# Designing a nanobody against a Bradyrhizobium DUF1488 protein

The target is a DUF1488 domain-containing protein from Bradyrhizobium.

Target sequence: MDGFKIKIARIEIISPNERGEDLRLAFQFESDQTSFSLPVFLNSREFDDTEVVEVARSKLYEVFRQLCDQCKVWQLSDDERRKLASINARPAS

Starting nanobody, numbered sequentially rather than by an antibody scheme: QVQLVESGGGLVQAGGSLRLSCAASGSTSRPISMGWYRQAPGKQRELVAAIILYLNIQYADSVKGRFTLSRDNAKNTVYLQMNSLKPEDTAVYYCNVRGRSEYWGQGTQVTVSS

Here is the predicted structure of the unmutated complex.
């Protein structure tokens, strides 16, 4: 199964933070390889019920976009992958 | 332009029950949450229970298992069933509707005698 199953597990009213955000939406992400949760914070006074989920998803997209950009240097080149694979494939111990 | 009409408060013995209701009327704004807050003398207003986006109901820890919030969407009304009432539940209970605008009821007094 490729990709993630994504759902909103919980929405809570919280004390407003410095930006006046008083809603915490807990998104859950599950795949074959990993699972994790991320909170998204919104100001309930800026949105109605038809907008809250769409805006929360948009904020998450920006988080993932920024993380993807920051992690680009973690990619291994084909040469680096081959070097690591040859070390693990050798019976050298 | 949303009006909130609260009812159901009053005086009750400890261990008793009350049912509060709040009917919302007026403009067509779709709220993010509907629920109840309370304020006792000398204390800050606190959330008691709220229905959020039809997804979940949030309760204060002090009322879990004793209070039940429900909603009748056809009547645009929320109900707070309060069981096993304690003297510390004595407060003014306010209906709250939250979204682009926030609305409060006038409050209804709940008094729990020991």
């Amino acid at each position: 199964m490729d990709g993630f199953k994504i759902k909103i597990a919980r929405i809570e009213i919280i004390s407003p933070n410095e930006r006046g955000e008083d809603l915490r939406l807990a998104f859950q992400f599950e795949s074959d390889q990993t699972s994790f949760s991320l909170p998204v914070f919104l100001n309930s006074r800026e949105f109605d019920d038809t907008e809250v989920v769409e805006v929360a998803r948009s904020k998450l997209y920006e988080v993932f976009r920024q993380l993807c950009d920051q992690c680009k240097v973690w990619q291994l080149s084909d040469d680096e992958r081959r070097k690591l694979a040859s070390i693990n494939a050798r019976p050298a111990s | 332009q949303v009006q909130l009409v609260e009812s159901g408060g009053g005086l009750v013995q400890a261990g008793g029950s009350l049912r509060l209701s709040c009917a919302a009327s007026g403009s067509t704004s779709r709220p993010i949450s509907m629920g109840w807050y309370r304020q006792a003398p000398g204390k800050q207003r606190e959330l008691v229970a709220a229905i959020i986006l039809y997804l979940n109901i949030q309760y204060a820890d002090s009322v879990k298992g004793r209070f039940t919030l429900s909603r009748d969407n056809a009547k645009n009304t929320v109900y707070l069933q309060m069981n096993s009432l304690k003297p510390e539940d004595t407060a003014v209970y306010y209906c709250n509707v939250r979204g682009r605008s926030e609305y409060w009821g006038q409050g209804t007094q709940v008094t729990v005698s020991s």

All structures and binding effects here are computed predictions, not experimental results.

## R30G + I32F + R100I

This mutant ranks about level with the starting design, our first template, which stays. In CDR1, G30 gives up a salt bridge and backbone hydrogen bond to the target's D49, while F32 trades the target's S44 and D48 for I11 and D49. In CDR3, I100 loses the salt bridge to target E51. New packing may offset these losses.

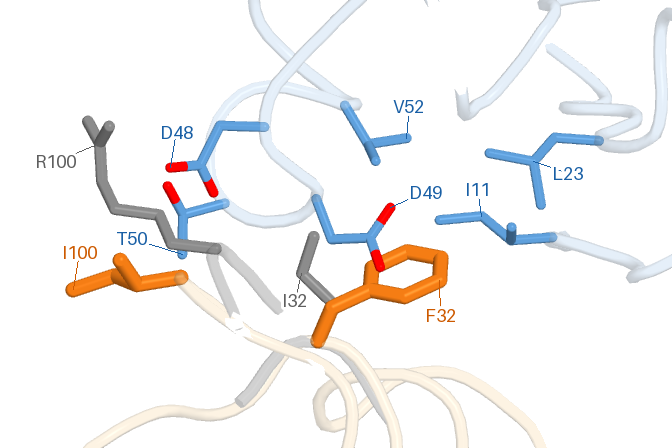
I32F and R100I near target I11, L23, D48, D49, T50 and V52, with the old binder laid onto the new pose, old side chains gray, new ones orange and target residues blue. Here and below, any dashes link polar atoms that lie close in one sampled model; the text follows the consensus of the predictions, so the two can differ.

## Y54N + Q58Y + G99T

These swaps rank far worse, and no reliable pose emerges. The template's Y54 and G99 only graze the target, but Q58 in CDR2 packs against target E12 and I13 and hydrogen-bonds to the I13 backbone. A bulky tyrosine may be unable to keep that bond.

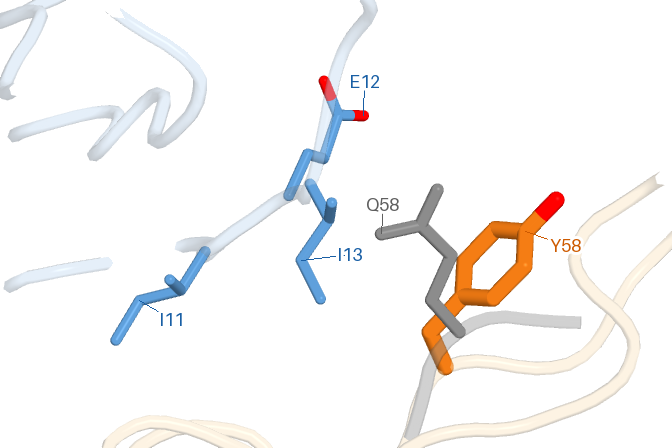
Q58Y beside target I11, E12 and I13.

## S33D + I52A + L55D

The mutant is predicted to bind far more weakly and cannot be placed with confidence. In the template, I52 and L55 of CDR2 cover the target strand around I11. Shrinking one and charging the other probably undoes that hydrophobic packing, and D33 adds another acid facing an acidic site.

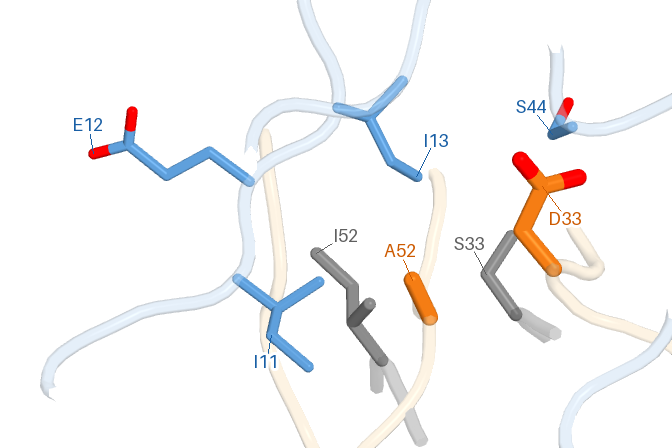
I52A and S33D with target I11, E12, I13 and S44.

## L53I + Y54T

The ranking barely moves, so the template stays. I53 still packs on the target's D49 and V52 but lets go of I11, and T54 drops a marginal touch on D49. A similarly sized aliphatic residue seems tolerable at 53.

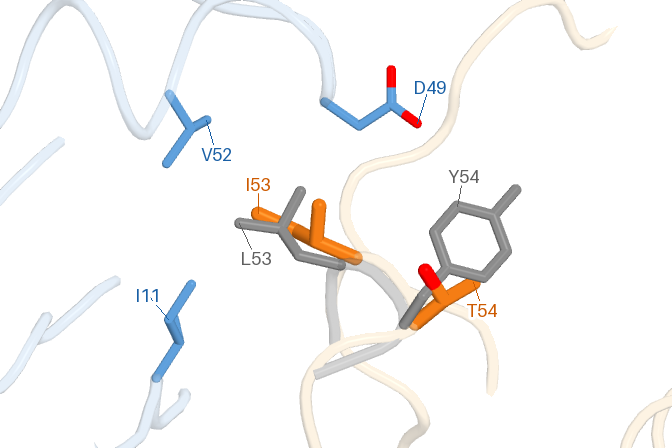
L53I and Y54T near target I11, D49 and V52.

## I32L + L53V

This pair is computed to be unfavorable. L32 keeps the target's L23, S44 and V52 but loses D48, while the shorter V53 no longer reaches V52. Both swaps are conservative, yet together they appear to loosen the fit.

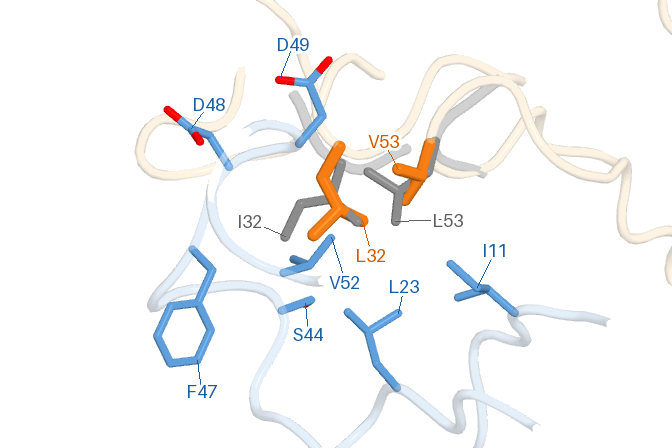
I32L and L53V among target I11, L23, S44, D48, D49 and V52.

## I52F + G99D

The mutant ranks worse, with an uncertain pose. Phenylalanine may be too large for the spot where I52 lies on the target's I11 to I13. Aspartate also puts a charge where G99 skims target S44, R45 and F47.

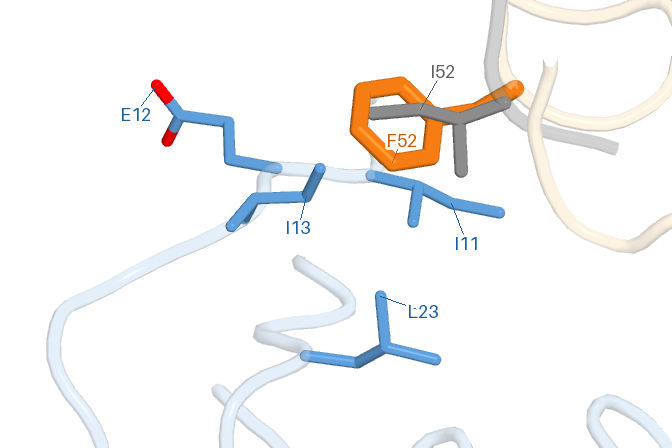
I52F with target I11, E12, I13 and L23.

## R30W + I32P + Y54R

Predicted binding is weaker, and no dependable pose is found. Tryptophan cannot replace R30's salt bridge to target D49, though an earlier mutant lost that without a net penalty. Proline may distort CDR1 where I32 sits against target L23 and V52.

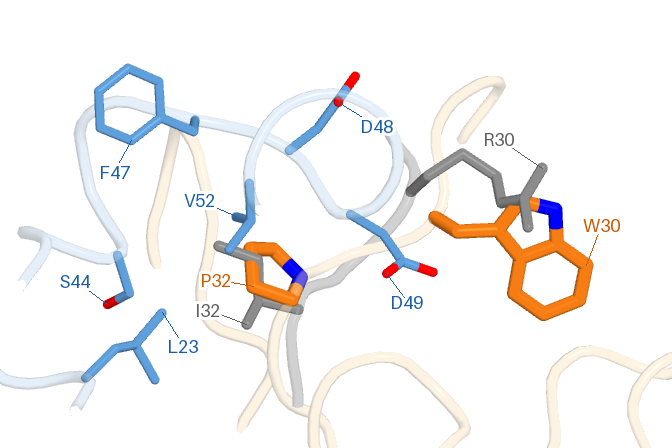
I32P and R30W near target L23, S44, D48, D49 and V52.

## R30T + L53Y + N56G

This combination ranks far worse and has no trustworthy pose. It removes R30's charge, enlarges L53 beside target V52, and deletes the N56 side chain that hydrogen-bonds to the backbone of target I11. The blame cannot be pinned on any single swap.

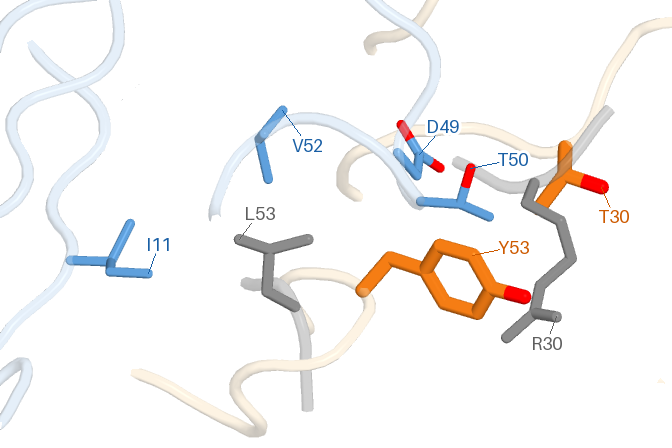
L53Y and R30T with target I11, D49, T50 and V52.

## L53S + N56E + G99L

These swaps are computed to be unfavorable, leaving the pose unresolved. Serine is probably too small and polar to take over L53's packing on target I11 and V52. E56 brings a charge toward the hydrophobic I11, and L99 adds bulk to CDR3.

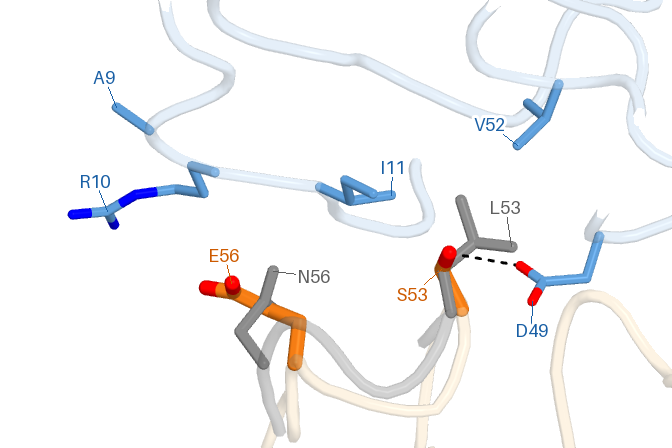
L53S and N56E near target R10, I11, D49 and V52.

## I32V + Y54Q

The mutant is predicted to bind better and becomes the template. V32 keeps the target's L23, S44 and D48 but loses V52, while Q54 only brushes D49, as the tyrosine did. Elsewhere, binder R98 gains packing on target R45 and binder L55 leaves I11. These small shifts do not clearly explain the gain.

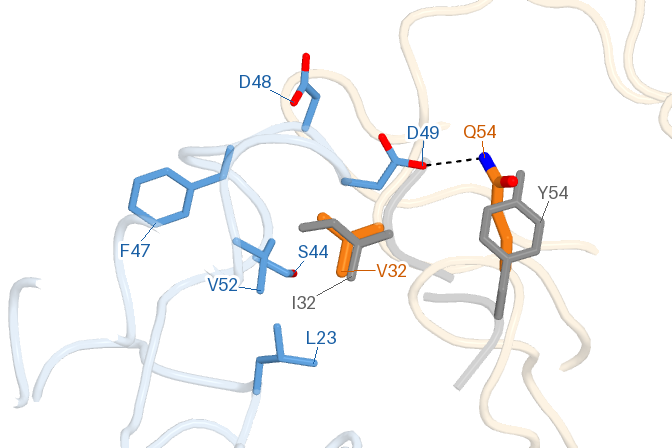
I32V and Y54Q with target L23, S44, D48, D49 and V52.

## N56I + G99S + S101G

This set ranks better, and all its swaps carry forward. I56 replaces a hydrogen bond to the backbone of target I11 with hydrophobic packing on that residue. S99 stays at the fringe, but G101 forms a backbone hydrogen bond with target R45, where S101 had no lasting contact. Glycine's flexibility may let CDR3 settle closer.

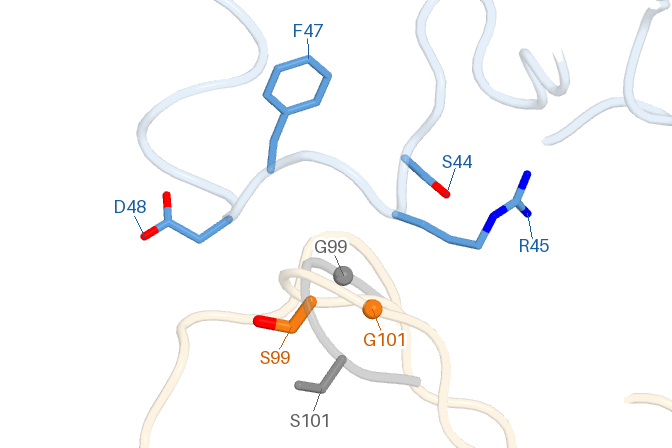
G99S and S101G beside target S44, R45, F47 and D48.

## R30N + I52N

The pair is predicted to bind far worse than the new template, with no convincing pose. N30 cannot form a salt bridge with target D49, and N52 puts a polar amide against the hydrophobic I11 and I13 of the target. As with alanine and phenylalanine, replacing I52 coincides with losing the pose.

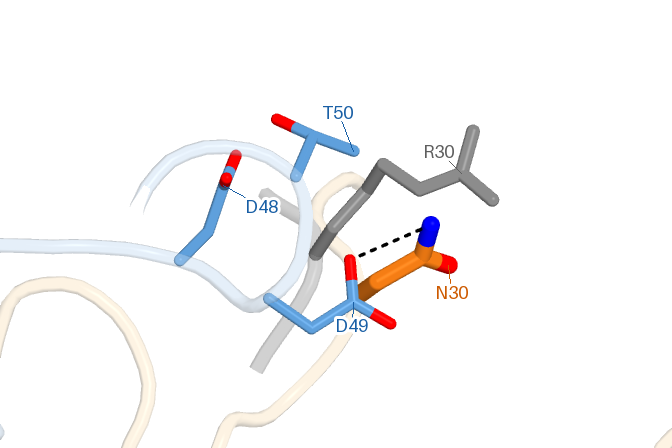
R30N near target D48, D49 and T50.

## S99D + E102Y

This mutant ranks worse. Y102 hydrogen-bonds to the target's D22 and still packs on R45, but sacrifices the salt bridge to R45. D99 makes little contact, though it sits near the like-charged target D48. Either change in charge could be responsible.

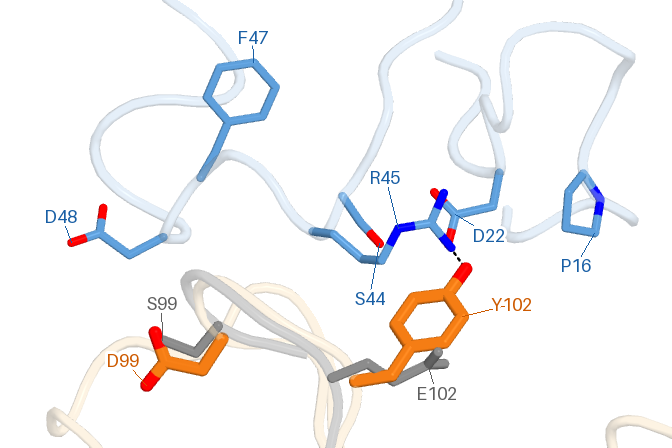
E102Y and S99D with target D22, S44, R45, F47 and D48.

## R30H + L53Y + E102W

The trio is computed to be unfavorable. Its rings reach new ground on the target: H30 packs on T50, Y53 on I11 and V53, and W102 on P16 and D22. However, the salt bridges to target D49 and R45 disappear, as does G101's backbone bond. Broader contact apparently does not make up for them.

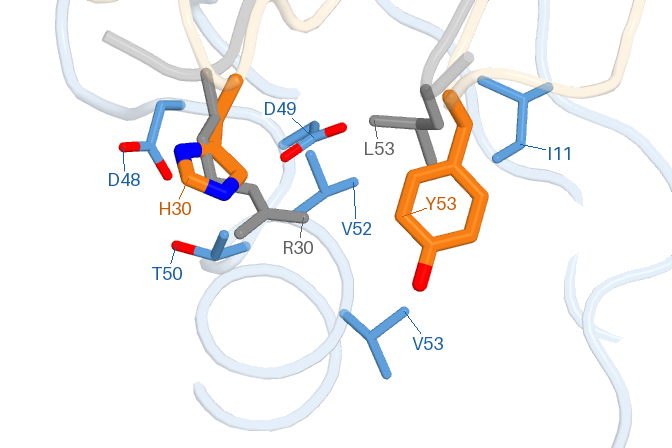
L53Y and R30H among target I11, D48, D49, T50, V52 and V53.

## R30Y + L53F + E102Q

The prediction is for far weaker binding. Y30 keeps the backbone bond to target D49 but not the salt bridge, and the neutral Q102 hardly reaches target R45. F53 adds target I11, while binder V32 loses target S44, F47 and V52, suggesting that the larger rings displace CDR1.

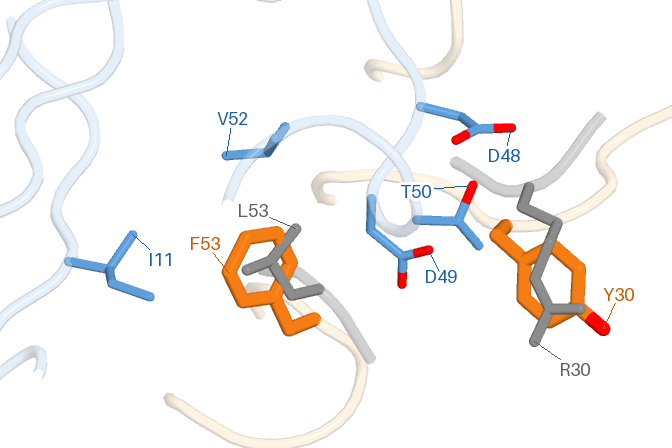
R30Y and L53F with target I11, D48, D49, T50 and V52.

## V32T + S33I + R100K

This mutant is predicted to bind more tightly and becomes the template. T32 is about valine's size and still packs on target S44 and V52, but its hydroxyl allows hydrogen bonds to the backbone of F47, D48 and D49. I33 packs on target I13 and S44, where serine barely reached I13. K100 keeps the salt bridge to target E51 and adds a backbone bond with R45. Any of these could contribute.

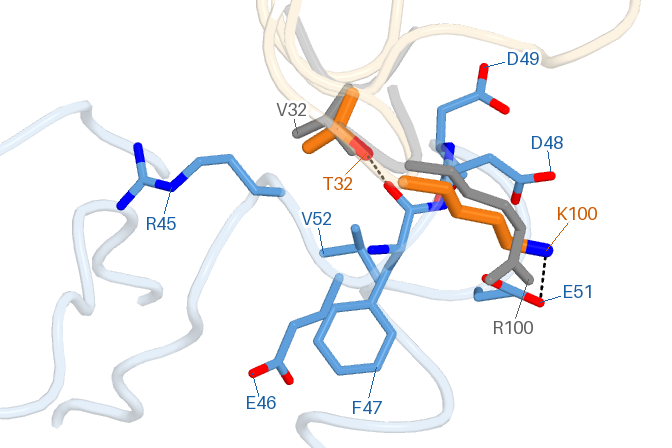
V32T and R100K near target R45, F47, D48, D49, E51 and V52.

## T32K + E102Y

These swaps rank far worse, without a credible pose. A long, charged lysine probably cannot fit where T32 nestles against the target's backbone, and tyrosine again removes the charge that pairs with target R45.

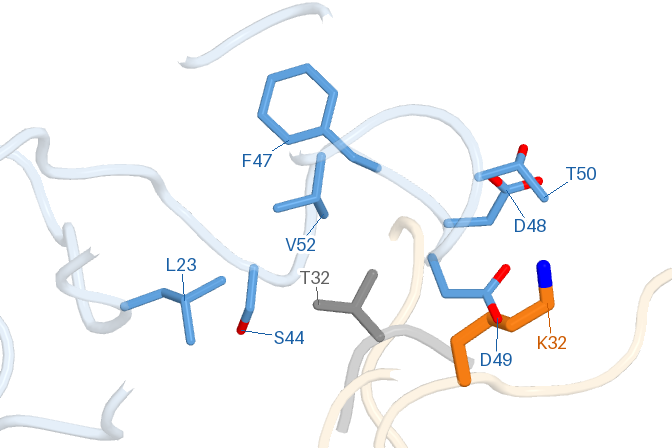
T32K laid onto the earlier design's pose, with target L23, S44, F47, D48, D49 and V52.

## What this target wants

The best design carries T32, I33, Q54, I56, S99, K100 and G101. It ranks far better than the start, and its predicted interface is confident.

Final sequence: QVQLVESGGGLVQAGGSLRLSCAASGSTSRPTIMGWYRQAPGKQRELVAAIILQLIIQYADSVKGRFTLSRDNAKNTVYLQMNSLKPEDTAVYYCNVRSKGEYWGQGTQVTVSS

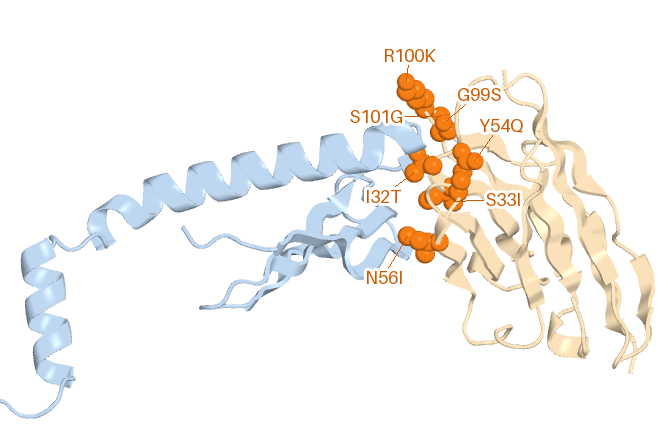
The final complex, with the target pale blue, the binder pale orange and side chains that differ from the start as orange spheres.

The predictions favor aliphatic side chains against the target's I11 to I13 strand: isoleucine at binder positions 33, 52 and 56, with Q58 bonding to the strand's backbone. Binder position 53 suits leucine or isoleucine against target V52, and Q54 can hydrogen-bond to target D49. At binder position 32, the best design uses a compact threonine that both packs and bonds to the target's F47 to D49 backbone.

Around this core, the predictions favor complementary charges: binder R30, R98, K100 and E102 pair with target D49, D22, E51 and R45, respectively. The case for keeping E102 is the most consistent, since one mutant loses the charges at 30 and 100 and still ranks level. Glycine at 101 appears to help CDR3 meet the target's backbone.

Swaps came in groups, so individual blame is an inference. Still, the predictions argue against replacing the binder's I52, neutralizing E102, putting rings or smaller residues at 53, proline or lysine at 32, or anything larger than serine at 99.